# Shaping a nanobody against a DUF4176 protein

The target is a DUF4176 domain-containing protein from Fictibacillus: MTEKFPLPIGTVVTLEGSDRPVMIYGRMPIAGDEVLFDYIGCSYPTGHSNSNNNIYFQHCKIQSILHKGYISEEEEDLSIKLEVERERLREDEETSEEGV

Starting nanobody, numbered sequentially along the chain: QVQLVESGGGVVQTGDSLMLSCTVSGHTFSKHSMGWFRQTPRKQREFVAAIQPNGLFTIYGNSVKGRFTVSRDNAKNMVYLRMNSLKPEDTAVYFCAVGKGGIIFGDDERLVEYWGQGTQVTVSS

Predicted complex (target, then binder):
């Protein structure tokens, strides 16, 4: 996948290993107790039904982009913040795993 | 108390089909994602397949996509794995898995809440 994190909400993607497309409706959710994901989405075209049917996935699992979501100036600003925060959290996770 | 009971394992030949079942008791089955992992003696546990509570979204490991199908029957509290075109490389212990809530877990074992005891599948050449 050649596009940089993050993709805007409303983007429809395919995931490696999946038969059904997913529409992104959130970025950087925490799933379960403490697992951080890049995205939360819903099955396309079914859409969101309830919290039991959320699809959490990482950017690297995206196989292709079927439709890129709308990008406003506010989205451009938020994307920069999300990229910085994601990189910060990845650096913290790597430090913790090495046992500082 | 939650119990996961796998069945349907056995010895088959290359090219055969086999269907695994898992019955889940003591649990609100219909609100949880379900799936399958497998393990060989010398490898880490490998993700095989997972399915959403409503059955509409499925995801598969790269090595099995196109050959295996996961499905569920919420009325019977059962999840299934149909394995077609079996290869010797599919030889493993297959584990049923229950996800934390409806979160479809893919290859991330941190999102698995309960594990079955496993059923052996052996594919002879």
């Amino acid at each position: 996948m050649t596009e940089k994190f993050p993709l805007p909400i409303g983007t429809v993607v395919t995931l490696e290993g999946s038969d059904r497309p997913v529409m992104i409706y959130g970025r950087m959710p925490i799933a379960g107790d403490e697992v951080l994901f890049d995205y939360i989405g819903c099955s396309y075209p079914t859409g969101h039904s309830n919290s039991n049917n959320n699809i959490y996935f990482q950017h690297c699992k995206i196989q292709s982009i079927l439709h890129k979501g709308y990008i406003s100036e506010e989205e451009e600003d938020l994307s920069i913040k999300l990229e910085v925060e994601r990189e910060r959290l990845r650096e913290d996770e790597e430090t913790s795993e090495e046992g500082v | 108390q939650v119990q996961l009971v796998e069945s349907g394992g056995g010895v088959v030949q290359t090219g055969d089909s086999l269907m695994l079942s898992c019955t889940v008791s003591g649990h609100t089955f219909s609100k949880h994602s379900m799936g399958w992992f497998r393990q060989t003696p010398r490898k880490q546990r490998e993700f095989v397949a997972a399915i959403q509570p409503n059955g509409l979204f499925t995801i598969y490991g790269n090595s099995v996509k196109g050959r295996f199908t996961v499905s569920r029957d919420n009325a019977k509290n059962m999840v299934y794995l149909r394995m077609n075109s079996l290869k010797p490389e599919d030889t493993a212990v297959y584990f049923c898995a229950v996800g934390k809530g409806g979160i479809i877990f893919g290859d991330d074992e941190r999102l698995v809440e309960y594990w079955g005891q496993g059923t052996q599948v052996t594919v002879s050449s």

Every structure and outcome here reflects a computed view of the interface, not a laboratory measurement.

## The CDR2 and CDR3 loops

Q: What does K100Y+R110L do to complex formation?

A: It is predicted to be strongly disfavoured. Binder R110 originally rests against target V35, while K100 has no stable partner. The mutant loses both positive charges and cannot be placed reliably, so the starting nanobody remains the working design.

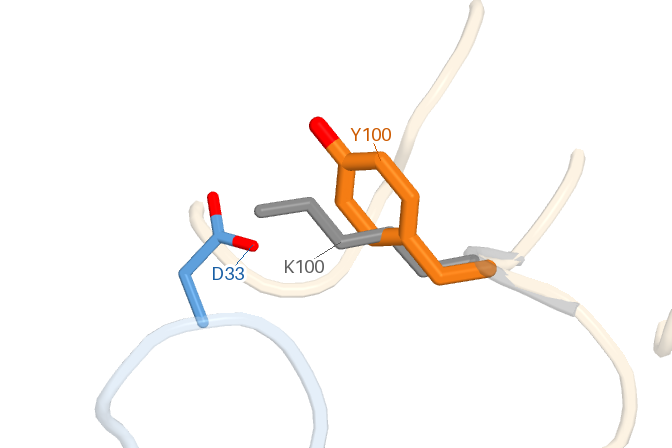
K100Y overlaid on the earlier pose near target D33, with the old side chain gray, the new one orange and target residues blue. In every panel, a dashed line is a polar contact in that particular model; the text follows the consensus of the predictions, so the two can differ.

Q: Is N54V+G101P+R110K likely to strengthen binding?

A: No, it probably weakens it greatly. Valine cannot make binder N54's side-chain hydrogen bond to target N53, and proline may constrain CDR3. No dependable complex emerges to separate these possibilities.

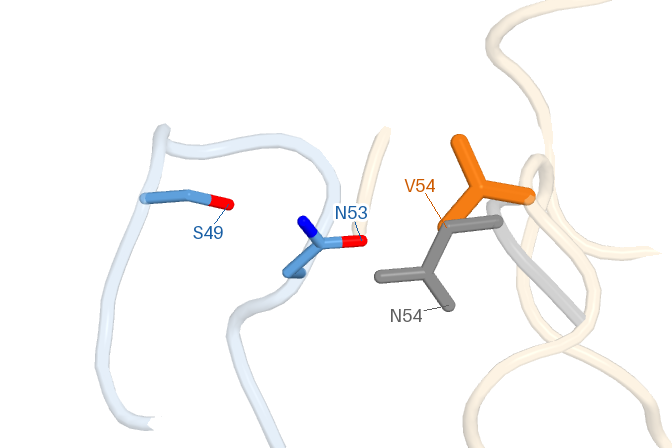
N54V beside target S49 and N53.

Q: Would F57P+G102S+L111Q be worth keeping?

A: No, predicted binding declines sharply, with no clear docking position. Binder F57 originally lies against target S18, R20, V22 and I55, and binder L111 against target V35 and F37. Losing hydrophobic bulk at both patches is a plausible cause.

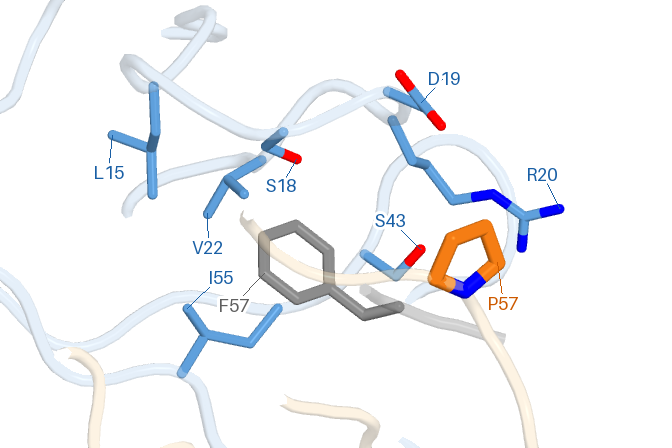
F57P overlaid on the earlier pose near target S18, R20, V22 and I55.

Q: Could P53L+F57M+I103S weaken the interaction?

A: Yes, it likely weakens it severely. Besides the F57 ring, the binder gives up a proline touching target N52 and an isoleucine touching target A31 and Y56. The mutant's placement is uncertain, and no replacement can be singled out.

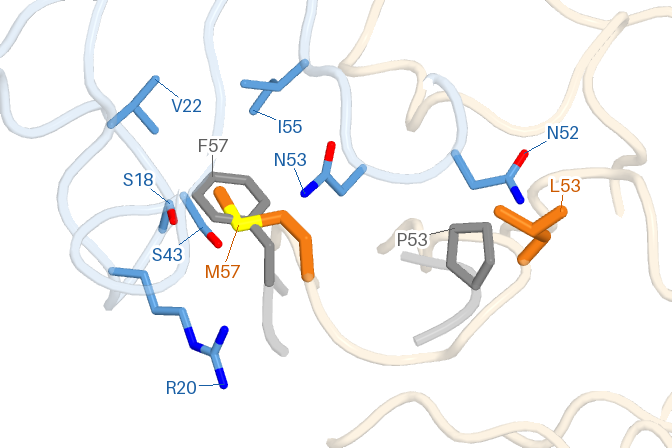
F57M and P53L with target R20, V22, N52, N53 and I55.

Q: Is F57R+I103V+D108G bad news for binding?

A: Yes, the prediction is much worse and offers no trustworthy arrangement. Arginine may be poorly suited to the hydrophobic target residues V22 and I55, though the smaller CDR3 side chains could also matter.

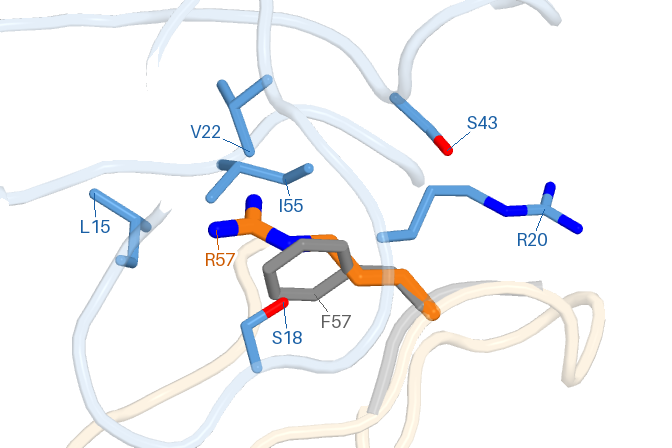
F57R overlaid on the earlier pose near target L15, R20, V22 and I55.

## CDR2 and its neighbours

Q: How does N54D affect complex formation?

A: It is predicted to be favoured. Binder residue 54 keeps its backbone hydrogen bond and packing with target N53 but loses the side-chain hydrogen bond. Elsewhere, binder K100 gains a salt bridge to target D33, which may explain more than the local contacts do. N54D joins the working design.

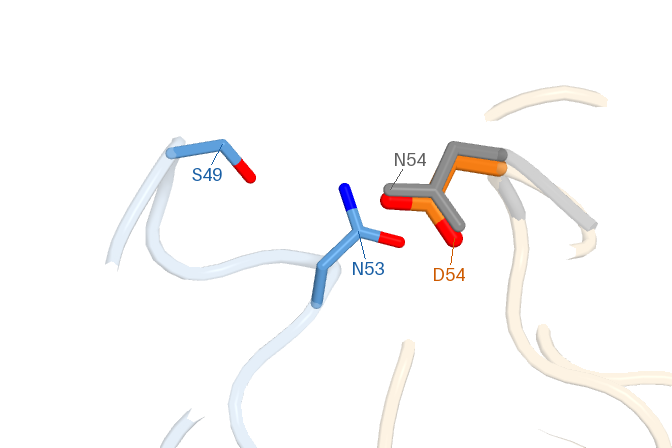
N54D beside target S49 and N53.

Q: Is F57Q+I59L likely to tighten binding?

A: No, it probably loosens it greatly. Binder Q57 forms hydrogen bonds with target S18, S43 and the R20 backbone, but loses the ring's packing against L15, S18 and V22. Binder L59 keeps target G17 but loses S18. The polar bonds apparently cannot repay the lost packing.

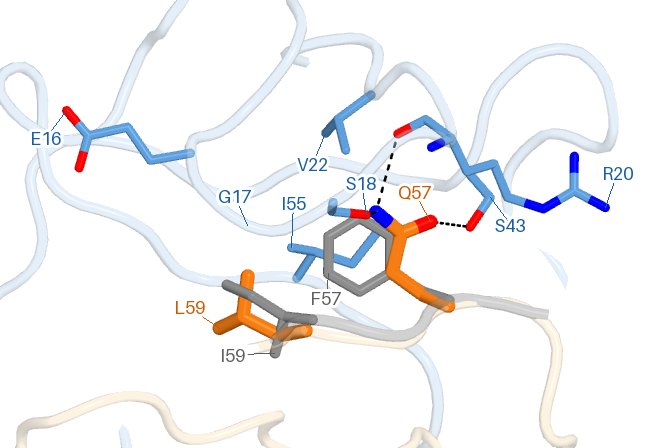
F57Q and I59L with target G17, S18, R20, V22 and S43.

Q: If Q52I+L56W were adopted, would it be worth keeping?

A: Yes, predicted binding improves. Binder W56 retains the backbone hydrogen bond to target R20 and extends its packing from T46 to R20 and S43. Binder I52 still touches target N53 but loses the hydrogen bond to its backbone and the contact with I55. The broad indole ring may outweigh those losses, though its effect is not isolated. Both replacements are carried forward.

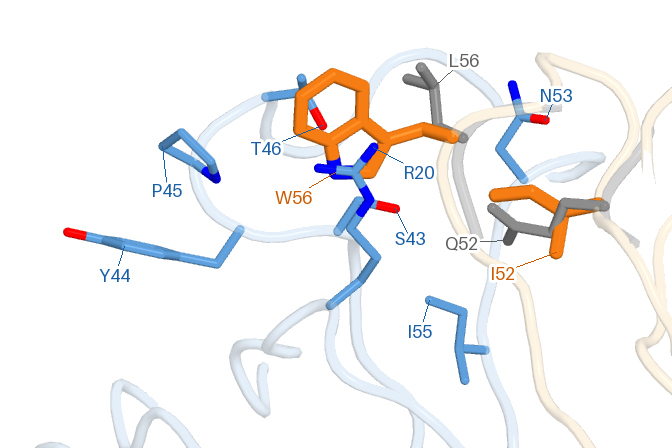
L56W and Q52I with target R20, S43, T46, N53 and I55.

## Across the CDR loops

Q: Could K31V+T58D+G106R weaken the interaction?

A: Unlikely; it is predicted to strengthen it. Binder V31 settles against target N52, which lysine only grazes, and binder D58 preserves the backbone hydrogen bond to target S18. Where glycine has no lasting contact, binder R106 hydrogen-bonds to the target E16 backbone and lies against K61. The added reach may help, and all three replacements enter the working design.

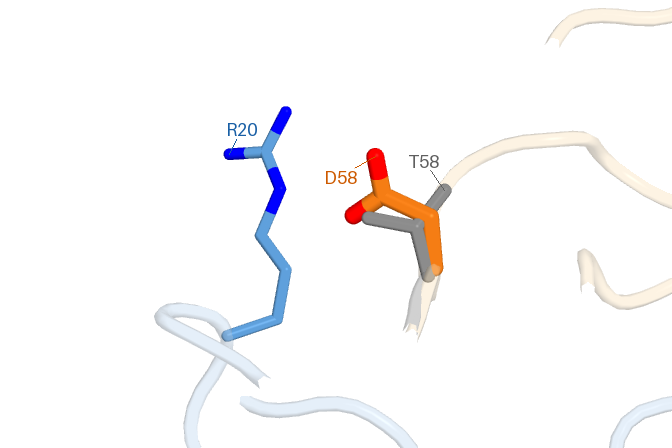
T58D beside target R20.

Q: Is D58E+D107K+D108S bad news for the binder?

A: Yes, predicted binding falls steeply and the nanobody shifts. Binder residue 107 leaves target K61 for a salt bridge with target D33, while binder residues 56 and 58 lose their backbone hydrogen bonds to target R20 and S18. The charge reversal may help pull CDR2 out of register.

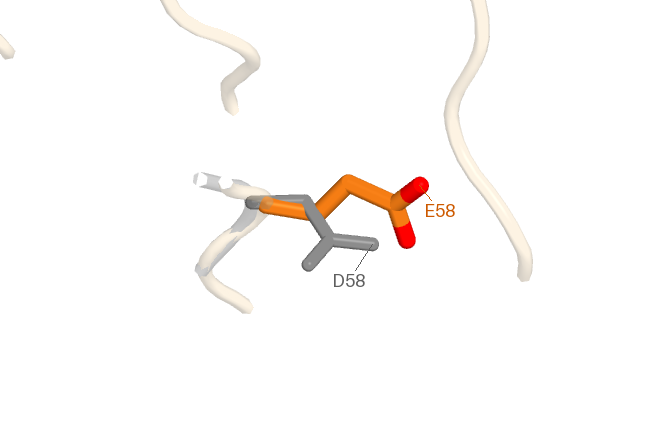
D58E, with the old binder overlaid on the new pose.

## Around the target's N52–N53 loop

Q: What does P53M do to complex formation?

A: It is predicted to be strongly disfavoured. Methionine touches target N52 and N53 as proline does; binder W56 loses target S43, and binder D58 gains a salt bridge to target R20. These contacts hardly explain the drop, so proline may matter for loop shape.

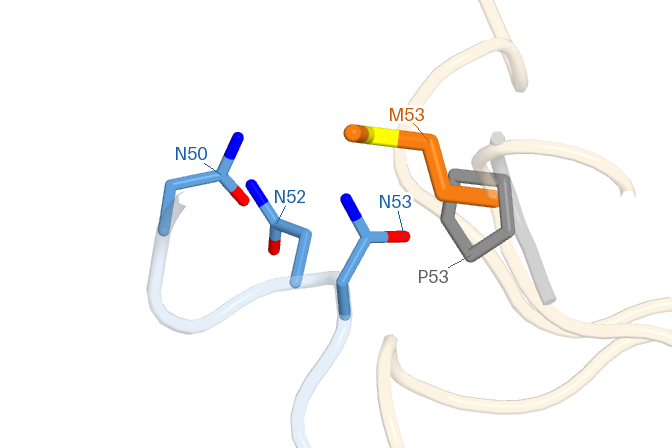
P53M beside target N50, N52 and N53.

Q: Is D54T likely to strengthen binding?

A: No, it probably weakens it greatly. Threonine touches target N52 and hydrogen-bonds to N53, but the backbone bond to N53 disappears. Binder W56 also loses its hydrogen bond and packing with target R20, suggesting that the branched side chain disturbs the wider loop.

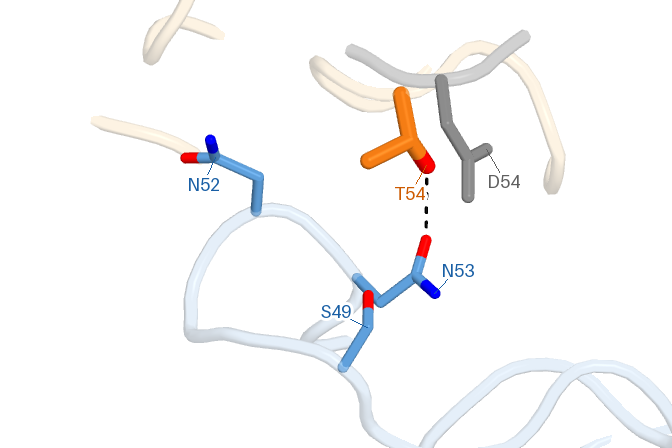
D54T beside target S49, N52 and N53.

Q: Would I52L+I59P+D108Y be worth adopting?

A: No, predicted binding drops heavily, and no reliable complex forms in the model. In the working design, binder I52 meets target N53, and binder I59 meets target G17 and S18. Proline might distort the hydrogen-bonding backbone on either side of it, but the other replacements could contribute.

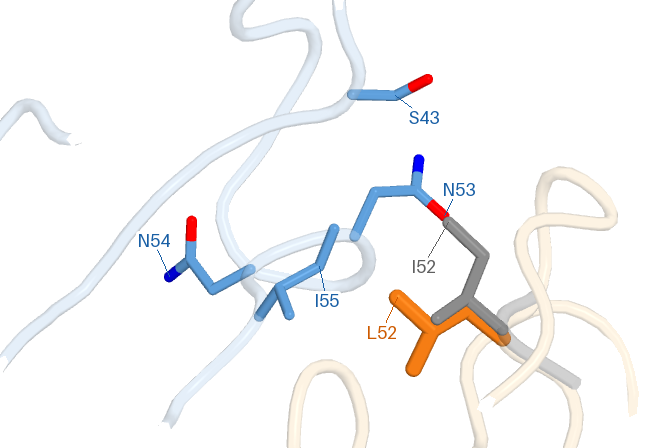
I52L among target S43, N53, N54 and I55.

Q: Could D54V+R110K weaken the interaction?

A: Yes, likely by a large margin, with the docking unresolved. Binder R110 only brushes target E34 and V35, and lysine keeps its charge. Suspicion therefore falls on losing binder D54 beside target N53, although this mutant does not isolate it.

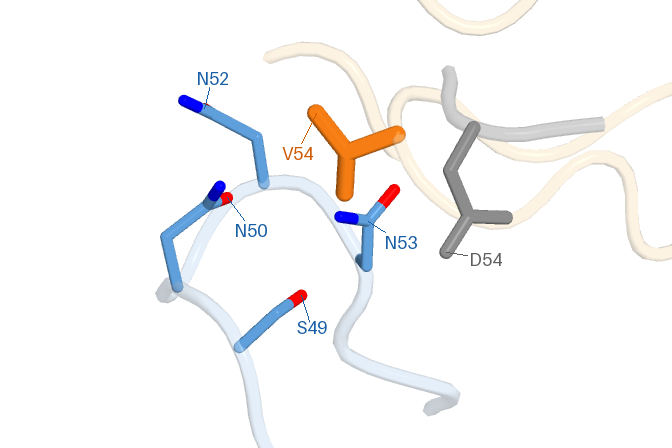
D54V overlaid on the earlier pose near target S49, N50, N52 and N53.

## The CDR2 face and the CDR3 flank

Q: Is W56L+D58T bad news for binding?

A: Yes, restoring these starting residues is predicted to weaken it. Both backbone hydrogen bonds survive, but binder L56 packs only against target T46, giving up R20 and S43. This supports a role for tryptophan's broad surface, though residue 58 changes too.

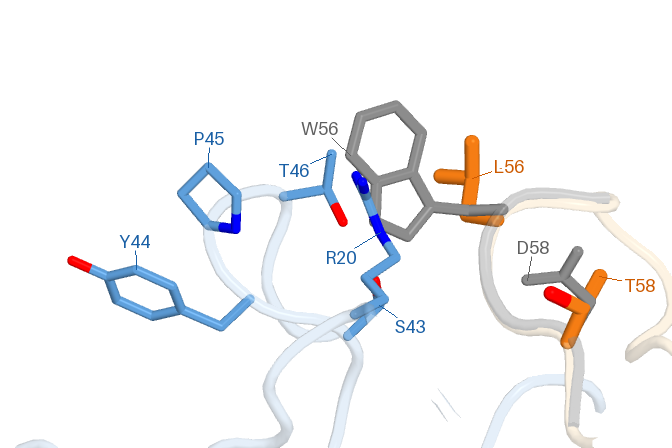
W56L and D58T with target R20, S43 and T46.

Q: How does F57L+L111F affect complex formation?

A: It is predicted to be strongly disfavoured. Binder L57 keeps target R20 and I55 but no longer reaches L15, S18 or V22. Binder F111 keeps target F37 and trades A31 and V35 for L36. Hydrophobicity alone seems insufficient without a matching shape.

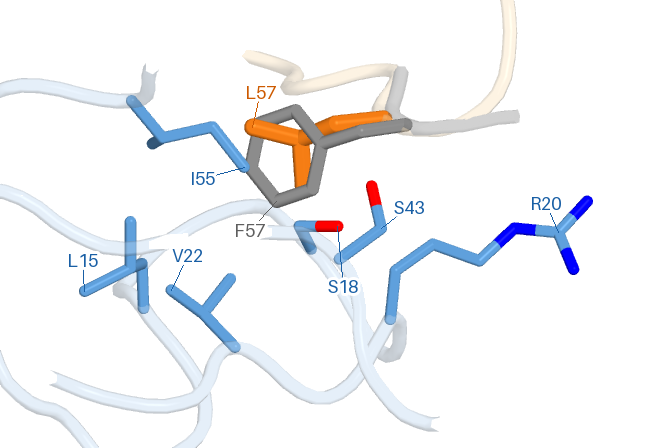
F57L with target L15, S18, R20, V22 and I55.

Q: Is D107Y+R110W likely to improve binding?

A: No, it is probably much weaker. Binder Y107 still meets target K61 but lacks a complementary charge, and binder W110 reaches target L36. Binder I103 loses target A31, while binder D54's backbone bond moves from target N53 to N52. The bulky rings may unsettle both loops.

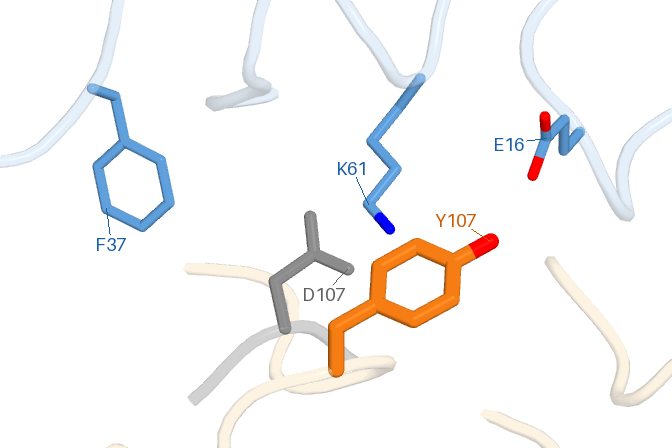
D107Y near target E16, F37 and K61.

Q: Would D54L be worth keeping?

A: No, predicted binding declines sharply, and the mutant has no convincing placement. Binder D54 sits against target N53 and bonds to it through the backbone. A larger, nonpolar leucine probably suits neither this polar neighbour nor the loop's shape.

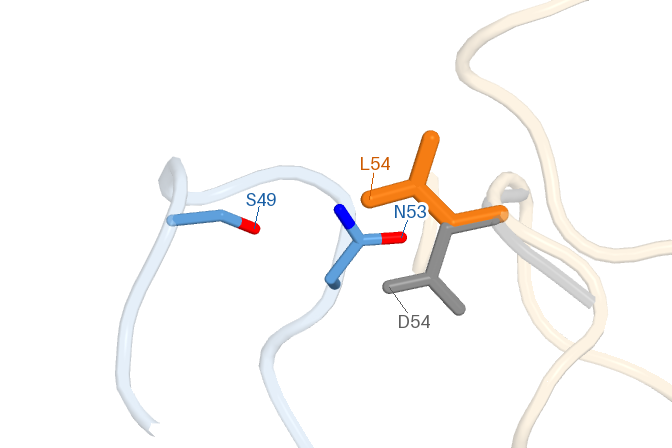
D54L overlaid on the earlier pose near target S49 and N53.

## The whole interface

The best design carries K31V+Q52I+N54D+L56W+T58D+G106R. It is predicted to bind far better than the start, with a confidently modelled interface.

Its sequence: QVQLVESGGGVVQTGDSLMLSCTVSGHTFSVHSMGWFRQTPRKQREFVAAIIPDGWFDIYGNSVKGRFTVSRDNAKNMVYLRMNSLKPEDTAVYFCAVGKGGIIFRDDERLVEYWGQGTQVTVSS

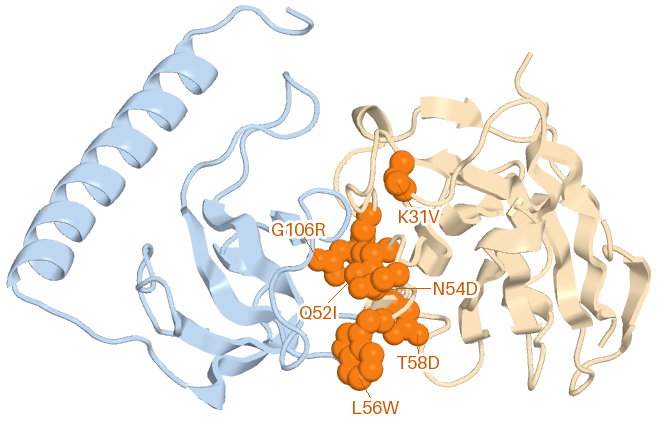
The final complex, with the target pale blue, the binder pale orange and side chains that differ from the start as orange spheres.

The predictions favour an interface carried by CDR2. Binder F57 covers target L15, V22 and I55, while binder W56 spreads over target R20, S43 and T46. Backbone hydrogen bonds from binder residues 56, 58 and 60 align this stretch with the target's G17–R20 loop, and binder K65 pairs with target D19. Beside target N52 and N53, the binder fares best with proline at 53 and aspartate at 54, accompanied by V31 and I52.

In CDR3, the favoured design sets aliphatic I103 and L111 against target A31, V35, F37 and Y56. Binder K100 pairs with target E34, and binder R106 and D107 meet target K61, though no CDR3 replacement is tested alone.

The predictions argue against giving up either CDR2 aromatic ring, replacing P53 with methionine, or putting a branched side chain at binder position 54. They also caution against gaining a hydrogen bond or salt bridge at the cost of CDR2's packing and backbone alignment.